Side-chain substitutions in a minibinder against a bacterial DUF4352 protein

The target is a bacterial protein containing a DUF4352 domain. Its binding site is a stretch of short helices and loops where exposed aromatic and aliphatic side chains lie among many acidic ones.

Target sequence: MAADDWEVTVNSVKDGISSVGDEFMGTEAQGQFVVVDLSVKNTASAPDFFWEDNIKLGDESGNTYSADSEAGLYAAEDSILFAEEINPGNTAKGVLVFDVPADVSPDKLTFEGGLFSDPIEISLG

Starting minibinder, 93 residues: GLADAAAGRIERVEITLEREDGRWTLRALINARVRGRLRSKDLTLTFRASPAVIDELRALLPPSRQRVRRNGPEALRRFAEAVRRLRRLRRAQ

Modelled complex:
Amino acid sequence: MAADDWEVTVNSVKDGISSVGDEFMGTEAQGQFVVVDLSVKNTASAPDFFWEDNIKLGDESGNTYSADSEAGLYAAEDSILFAEEINPGNTAKGVLVFDVPADVSPDKLTFEGGLFSDPIEISLG
Amino acid sequence: GLADAAAGRIERVEITLEREDGRWTLRALINARVRGRLRSKDLTLTFRASPAVIDELRALLPPSRQRVRRNGPEALRRFAEAVRRLRRLRRAQ
Repeated sequence: MAADDWEVTVNSVKDGISSVGDEFMGTEAQGQFVVVDLSVKNTASAPDFFWEDNIKLGDESGNTYSADSEAGLYAAEDSILFAEEINPGNTAKGVLVFDVPADVSPDKLTFEGGLFSDPIEISLG
Repeated sequence: GLADAAAGRIERVEITLEREDGRWTLRALINARVRGRLRSKDLTLTFRASPAVIDELRALLPPSRQRVRRNGPEALRRFAEAVRRLRRLRRAQ
């Protein structure tokens, strides 16, 4: 149970991307990559890791998609969120990469609340 | 407080760097229990690199196939640093 201890800010969303990385270390999407640049702040009282598995990309049809963590490693410019311990009050900036069908239009991010909380949604459009 | 610092328990970190068919593969297998939920990642990066780059990566990476509870965060930090260093070294070529 992790969502209530994080403040998430979406900095940008890019879609229609066919590859991330470079010719020596990179990967190509099966459909398209949707790349979400975000910042996460630890609002708890202790250090913790942000695990992106709690975040799903949603489209207008109600479908949800999980992040491609390997593509995220190829795309990473800043922090690799799941691999960095973030102190209380600190913010880390990173990317989530989603490999989705080419006709998907990103609509929202959802991230799982606690067992007794509704998911939190962040509009992308 | 401090009880939440122990909530993210790293149960297994295995990192390998192997050569296959003229390319290099860096693999990370990570098991953790986060607030009662089991989480795992099994990630593979495939790339080309010179022997000098490989020597640098080996110096950064933790021992291969290390199963660690206490040193899990350190092993993850080394993995992240190795990935970032690999990206920087390739850009400098």

The binder presents strands 2 and 3 and helix 2 to this site. The strands cover the target's W51, F82, L73 and Y74, while the helix reaches its F24, M25 and I80. No binding was measured, and all structures and effects described here come from computational prediction. Each mutant carries one substitution and is compared with the parent, meaning the best design so far.

When introduced into this binder, L45->W is predicted to impair binding severely. In the parent, L45 on strand 3 rests against the target's L73 and Y74. With tryptophan there, no reliable placement of the binder emerges, so there are no new contacts to inspect. A reasonable inference is that the indole ring is too large for a space that accommodates leucine.

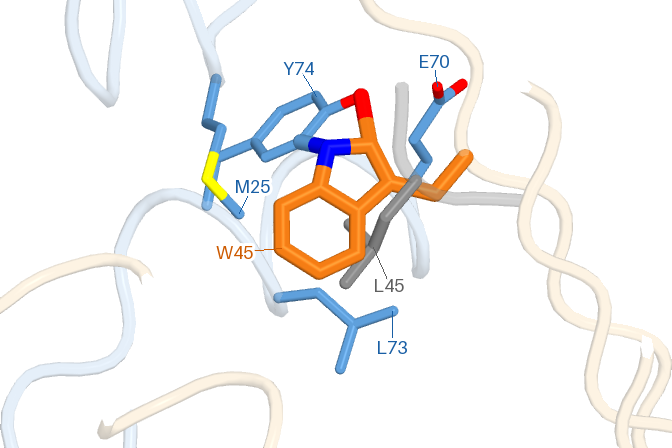
L45->W, with the old side chain in gray, the new one in orange, and target residues M25, E70, L73 and Y74 in blue. Only one of the repeated predictions is pictured each time, with dashes for its possible hydrogen bonds; only those that persist from model to model count as bonds in the text.

As for A32->L, the binder is expected to bind about as well as before. Alanine on strand 2 touches the target's W51, and so does leucine. The extra carbons find room but no new partner, and A32 stays.

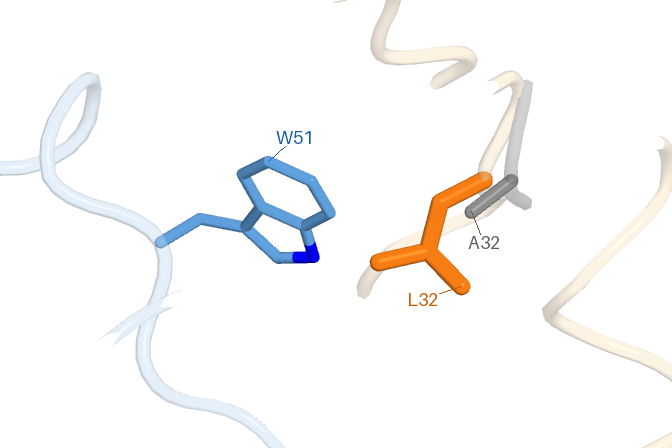
A32->L beside the target's W51.

Scoring of F47->L places its predicted binding level with the parent's. Either side chain at this strand 3 position lies against the target's M25, with some contacts rearranging along helix 2. The flexible methionine seems content with an aromatic or an aliphatic neighbor. A tie leaves the parent unchanged.

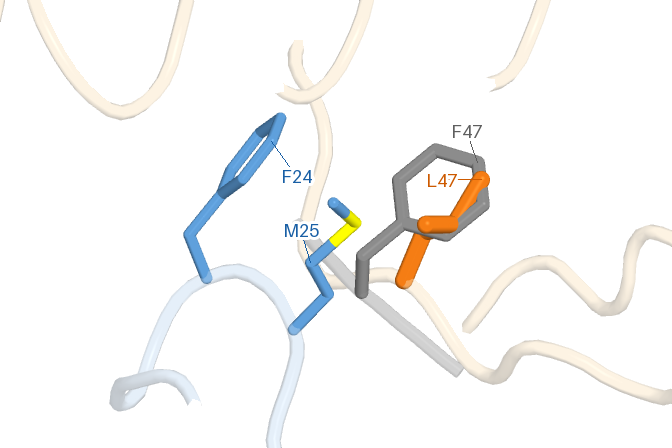
F47->L with target residues F24 and M25.

Our calculations indicate that R87->N strongly favors complex formation. Arginine on helix 2 touches the target's M25 and A76, hydrogen bonds to the backbone of Y74 and A76, and forms a salt bridge with E77. The much shorter asparagine hydrogen bonds to the backbone of L73 and A76.

Its neighbors adjust too: binder V83 now meets target L73, and binder R90 reaches target G21 and the Y74 backbone, although binder R35 loses its salt bridge to target D5. A compact amide may let the helix settle more snugly, outweighing the lost charge pairs. This mutant becomes the parent.

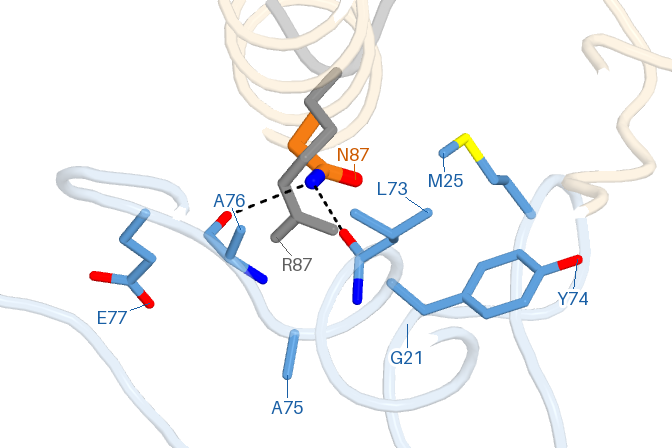
R87->N among target residues M25, L73, Y74, A76 and E77.

On the matter of R35->E, predicted binding is essentially unaffected. In the current parent, this loop arginine only grazes the target's D4, W6, N54 and G114. Glutamate puts a negative charge near D4, which would normally be unfavorable, but a loosely engaged loop may absorb the repulsion. R35 is retained.

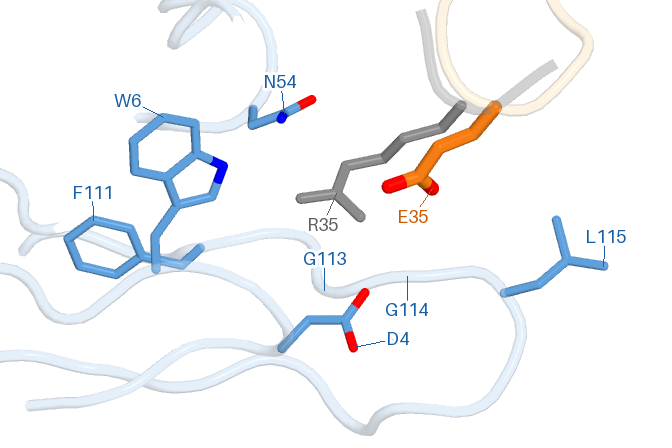
R35->E near target residues D4, W6, N54 and G114.

When introduced into the parent, V83->A greatly weakens modelled binding. Valine on helix 2 sits against the target's L73 and I80, whereas alanine hardly reaches M25 and I80. Removing two methyl groups probably leaves a gap in the hydrophobic interface, and the contacts gained elsewhere do not make up for it.

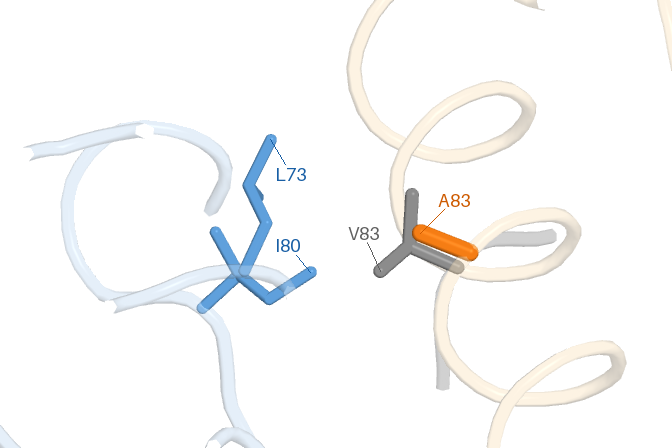
V83->A with the target's L73 and I80.

As for L86->K, the binder ends up binding worse in the prediction. Leucine on helix 2 covers the target's M25, but lysine finds no lasting partner. The whole binder shifts, with its R35 moving onto target G114 and L115 and its L43 leaving target S69 and L73. A charged tip is probably a poor replacement for a nonpolar contact with methionine.

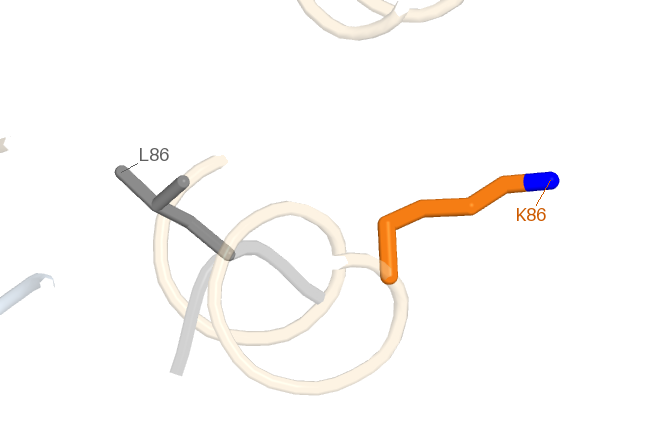
L86->K, with the old binder laid onto the new pose and no target residue close enough to draw.

Scoring of R48->K puts it on a par with the parent in predicted binding. This loop residue makes a backbone-to-backbone hydrogen bond with the target's F24, which lysine preserves. Arginine's additional packing against F24 disappears at little apparent cost, as might happen where the main chain does most of the work.

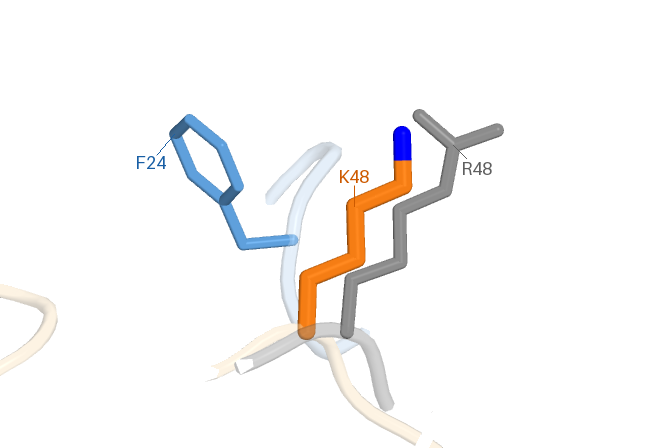
R48->K next to the target's F24.

Our calculations indicate that T44->N is neutral toward complex formation. Threonine and asparagine both merely brush the target's E70 and Y74. Side chains alternate between the faces of a strand, so with binder residues 43 and 45 facing the target, residue 44 probably points away.

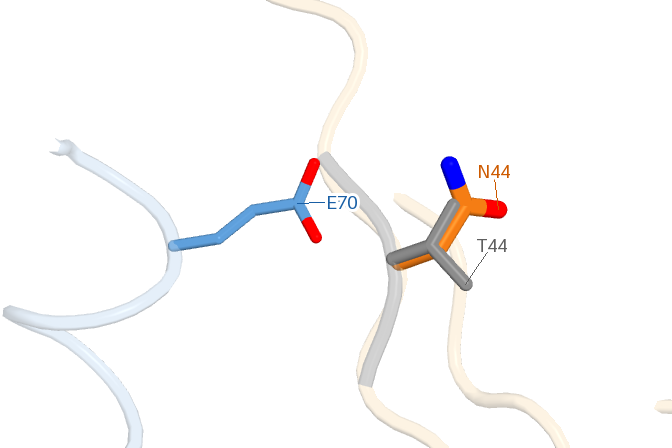
T44->N near the target's E70.

On the matter of I10->V, computed binding is about the same. Valine is one carbon smaller but keeps this strand 1 position in contact with the target's F49. Binder G8 loses a backbone hydrogen bond to target D48, while binder L76 gains contact with F49. The changes may offset each other, and I10 stays.

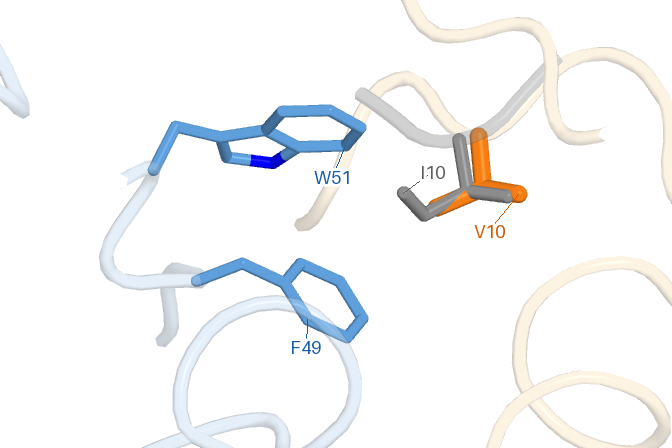
I10->V with target residues F49 and W51.

When introduced into this binder, I30->F has no appreciable effect on predicted binding. From strand 2, both side chains meet the target's W51 and F82, though the mutant loses the salt bridge from binder K41 to target E52. Adding a ring beside aromatic partners brings no evident advantage over isoleucine.

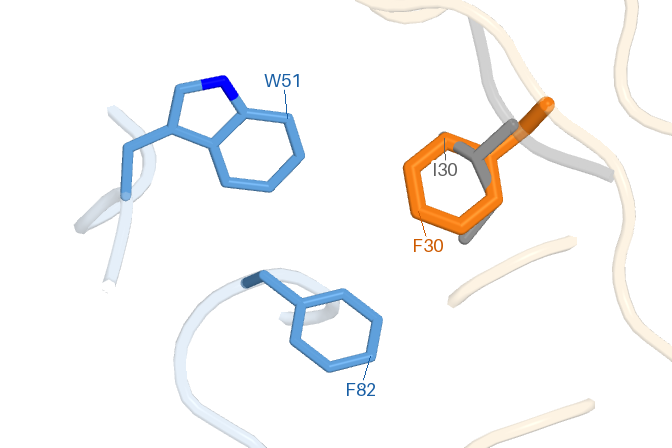
I30->F beside the target's W51 and F82.

As for N87->D, the binder is predicted to bind less well. Asparagine's hydrogen bonds to the backbone of target L73 and A76 give way to glancing contact with M25 and A76. Binder V83 also loses target L73, and binder R90 loses its bond to the target's Y74 backbone. Aspartate is nearly the same size as asparagine, but it is charged and cannot donate hydrogen bonds to backbone carbonyls. Taken with arginine, this suggests that the position needs both a short side chain and a donor.

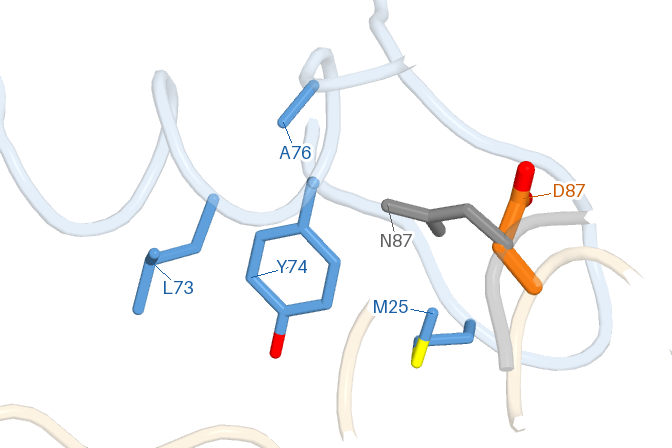
N87->D with target residues M25, L73, Y74 and A76.

Scoring of L43->H places it above the parent in predicted binding. Leucine on strand 3 contacts the target's S69, E70, L73 and F82. Histidine keeps the F82 contact and hydrogen bonds to S69, so a polar ring may suit this partly polar spot.

Nearby, binder F79 gains contact with target F82. Binder K41 gives up target E52, S69 and F82 and leans against D53, and binder R35 settles against target G114. The benefit may come from this rearrangement as much as from the new hydrogen bond. H43 is carried forward with N87 in the new parent.

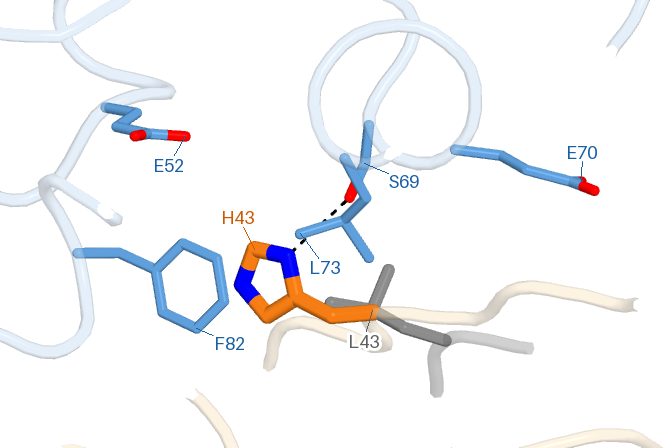
L43->H among target residues E52, S69, E70, L73 and F82.

Our calculations indicate that R48->Y neither favors nor disfavors complex formation. Tyrosine keeps both the backbone hydrogen bond and the packing with target F24, again suggesting a tolerant position. Binder H43 loses its bond to target S69 without a clear penalty, a reason not to credit that bond alone for histidine's advantage.

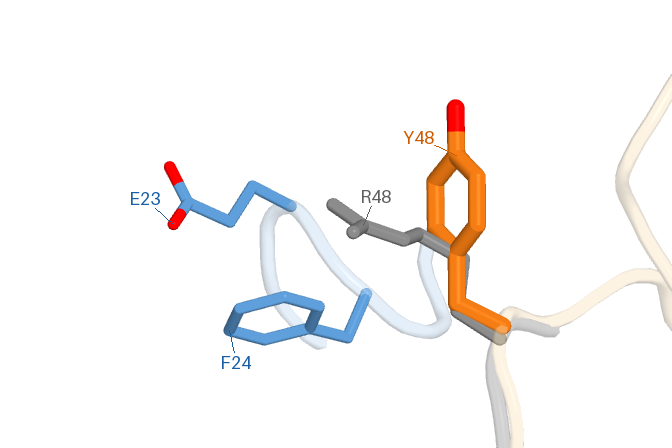
R48->Y with the target's E23 and F24.

On the matter of R67->E, modelled binding is unaffected. Neither side chain at this loop position makes a persistent contact with the target. Even against an acidic partner, a charge reversal outside the interface can matter little.

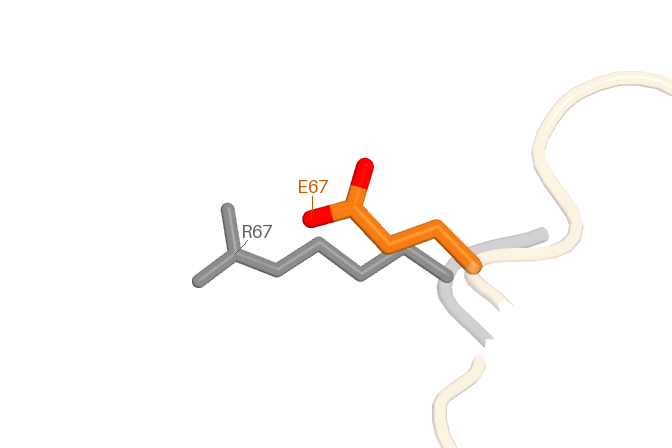
R67->E, with no target residue close enough to draw.

When introduced into the parent, R39->M is predicted to impair binding sharply. Arginine on strand 3 lies against the target's W51, while methionine holds no stable contact. Binder R35 also loses its hold on target G113 and G114. A flat, positive guanidinium group pairs well with an electron-rich indole ring, so the loss of a cation-pi interaction is a plausible cause. Hydrophobicity alone does not seem to replace it.

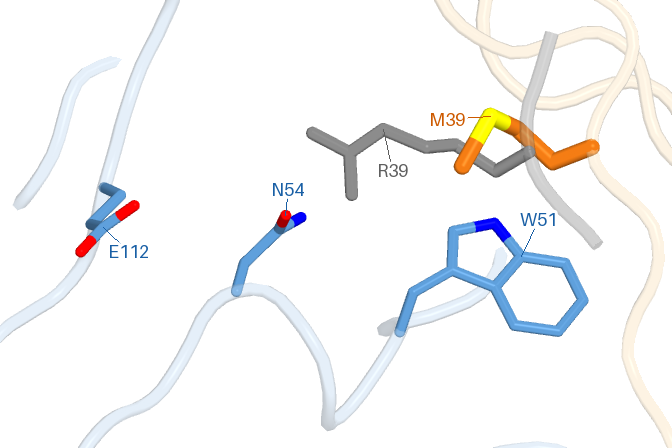
R39->M with target residues W51, N54 and E112.

As for G8->S, the binder ends up with much the same predicted affinity. The loop glycine has no consistent target contact in this parent, whereas serine hydrogen bonds to target D48 through both backbone and side chain. Exposed hydrogen bonds often just replace bonds to water, which may explain the lack of gain. G8 stays.

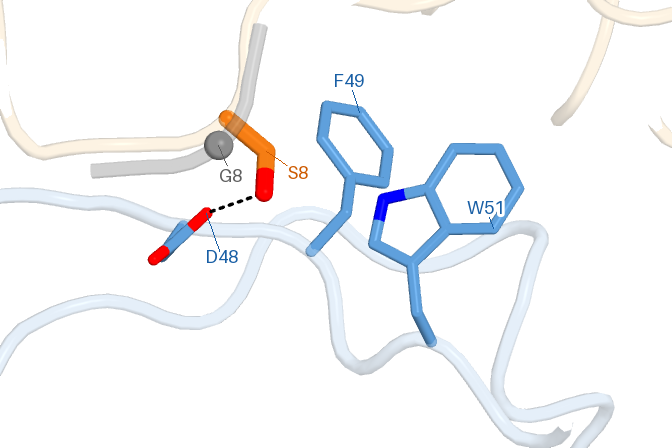
G8->S near the target's D48, F49 and W51.

Scoring of R69->D leaves it level with the parent in computed binding. This loop position engages the target neither before nor after. Elsewhere, binder R48 gains a hydrogen bond to the backbone of target E23 and binder R35 loses one to G113, with no evident net effect.

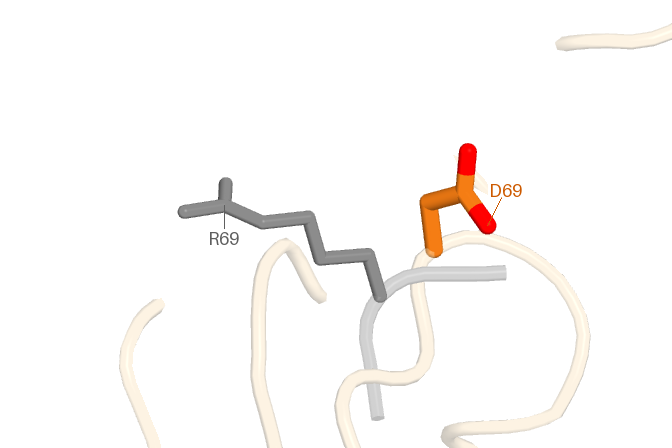
R69->D, with no target residue near enough to show.

Our calculations indicate that I10->V, now made in the parent carrying H43, disfavors complex formation. Both side chains still touch the target's F49. The other changes, at binder R48 and R35, match those in the neutral R69->D mutant, so the contacts do not explain the drop. I10 is kept, and the comparison cautions that a tie in one parent need not hold in another.

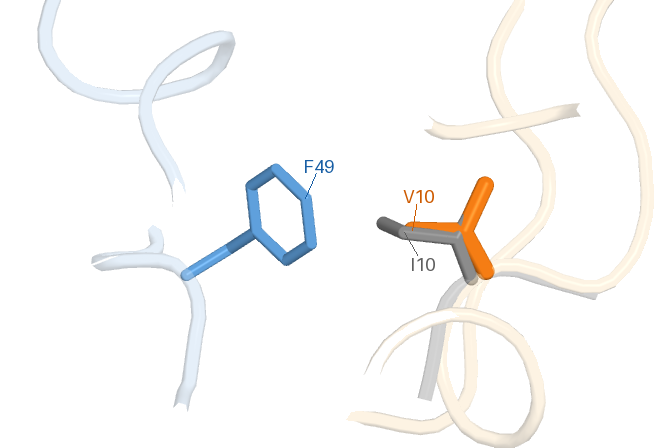
I10->V beside the target's F49.

The best design overall is L43->H/R87->N. It is predicted to bind far better than the starting binder, and its interface is modelled with confidence.

Final sequence: GLADAAAGRIERVEITLEREDGRWTLRALINARVRGRLRSKDHTLTFRASPAVIDELRALLPPSRQRVRRNGPEALRRFAEAVRRLNRLRRAQ

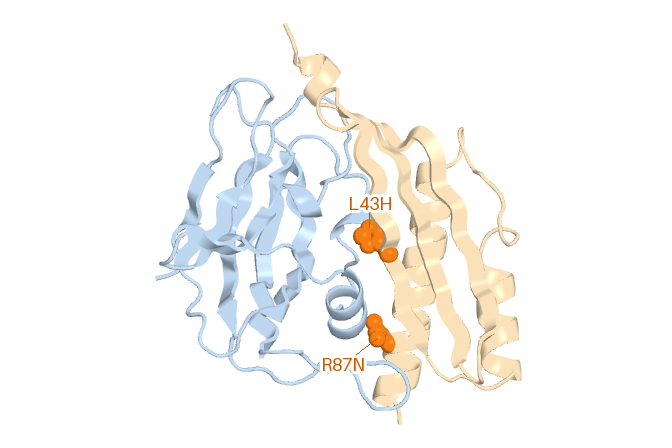
The final complex, with the target in pale blue, the binder in pale orange, and the changed side chains H43 and N87 as orange spheres.

The predictions favor a binder that covers the target's hydrophobic residues with nonpolar side chains of fitting size. Binder L45 lies on target M25, L73 and Y74, binder V83 on L73 and I80, and binder L86 on M25. Three polar residues complement them: a short hydrogen bond donor, asparagine, at 87 facing the target backbone near L73; histidine at 43 beside target S69 and F82; and arginine at 39 against target W51. Isoleucine is the safer choice at 10, next to target F49.

The predictions argue against a bulky ring at binder position 45, a smaller side chain at 83, a charge at 86, an acid or a long arginine at 87, and methionine at 39. Positions 8, 30, 32, 35, 44, 47, 48, 67 and 69 tolerate the substitutions tried but gain nothing from them. Although the target is acidic, its modelled preferences rest more on close fit and well-placed polar groups than on the binder's overall charge.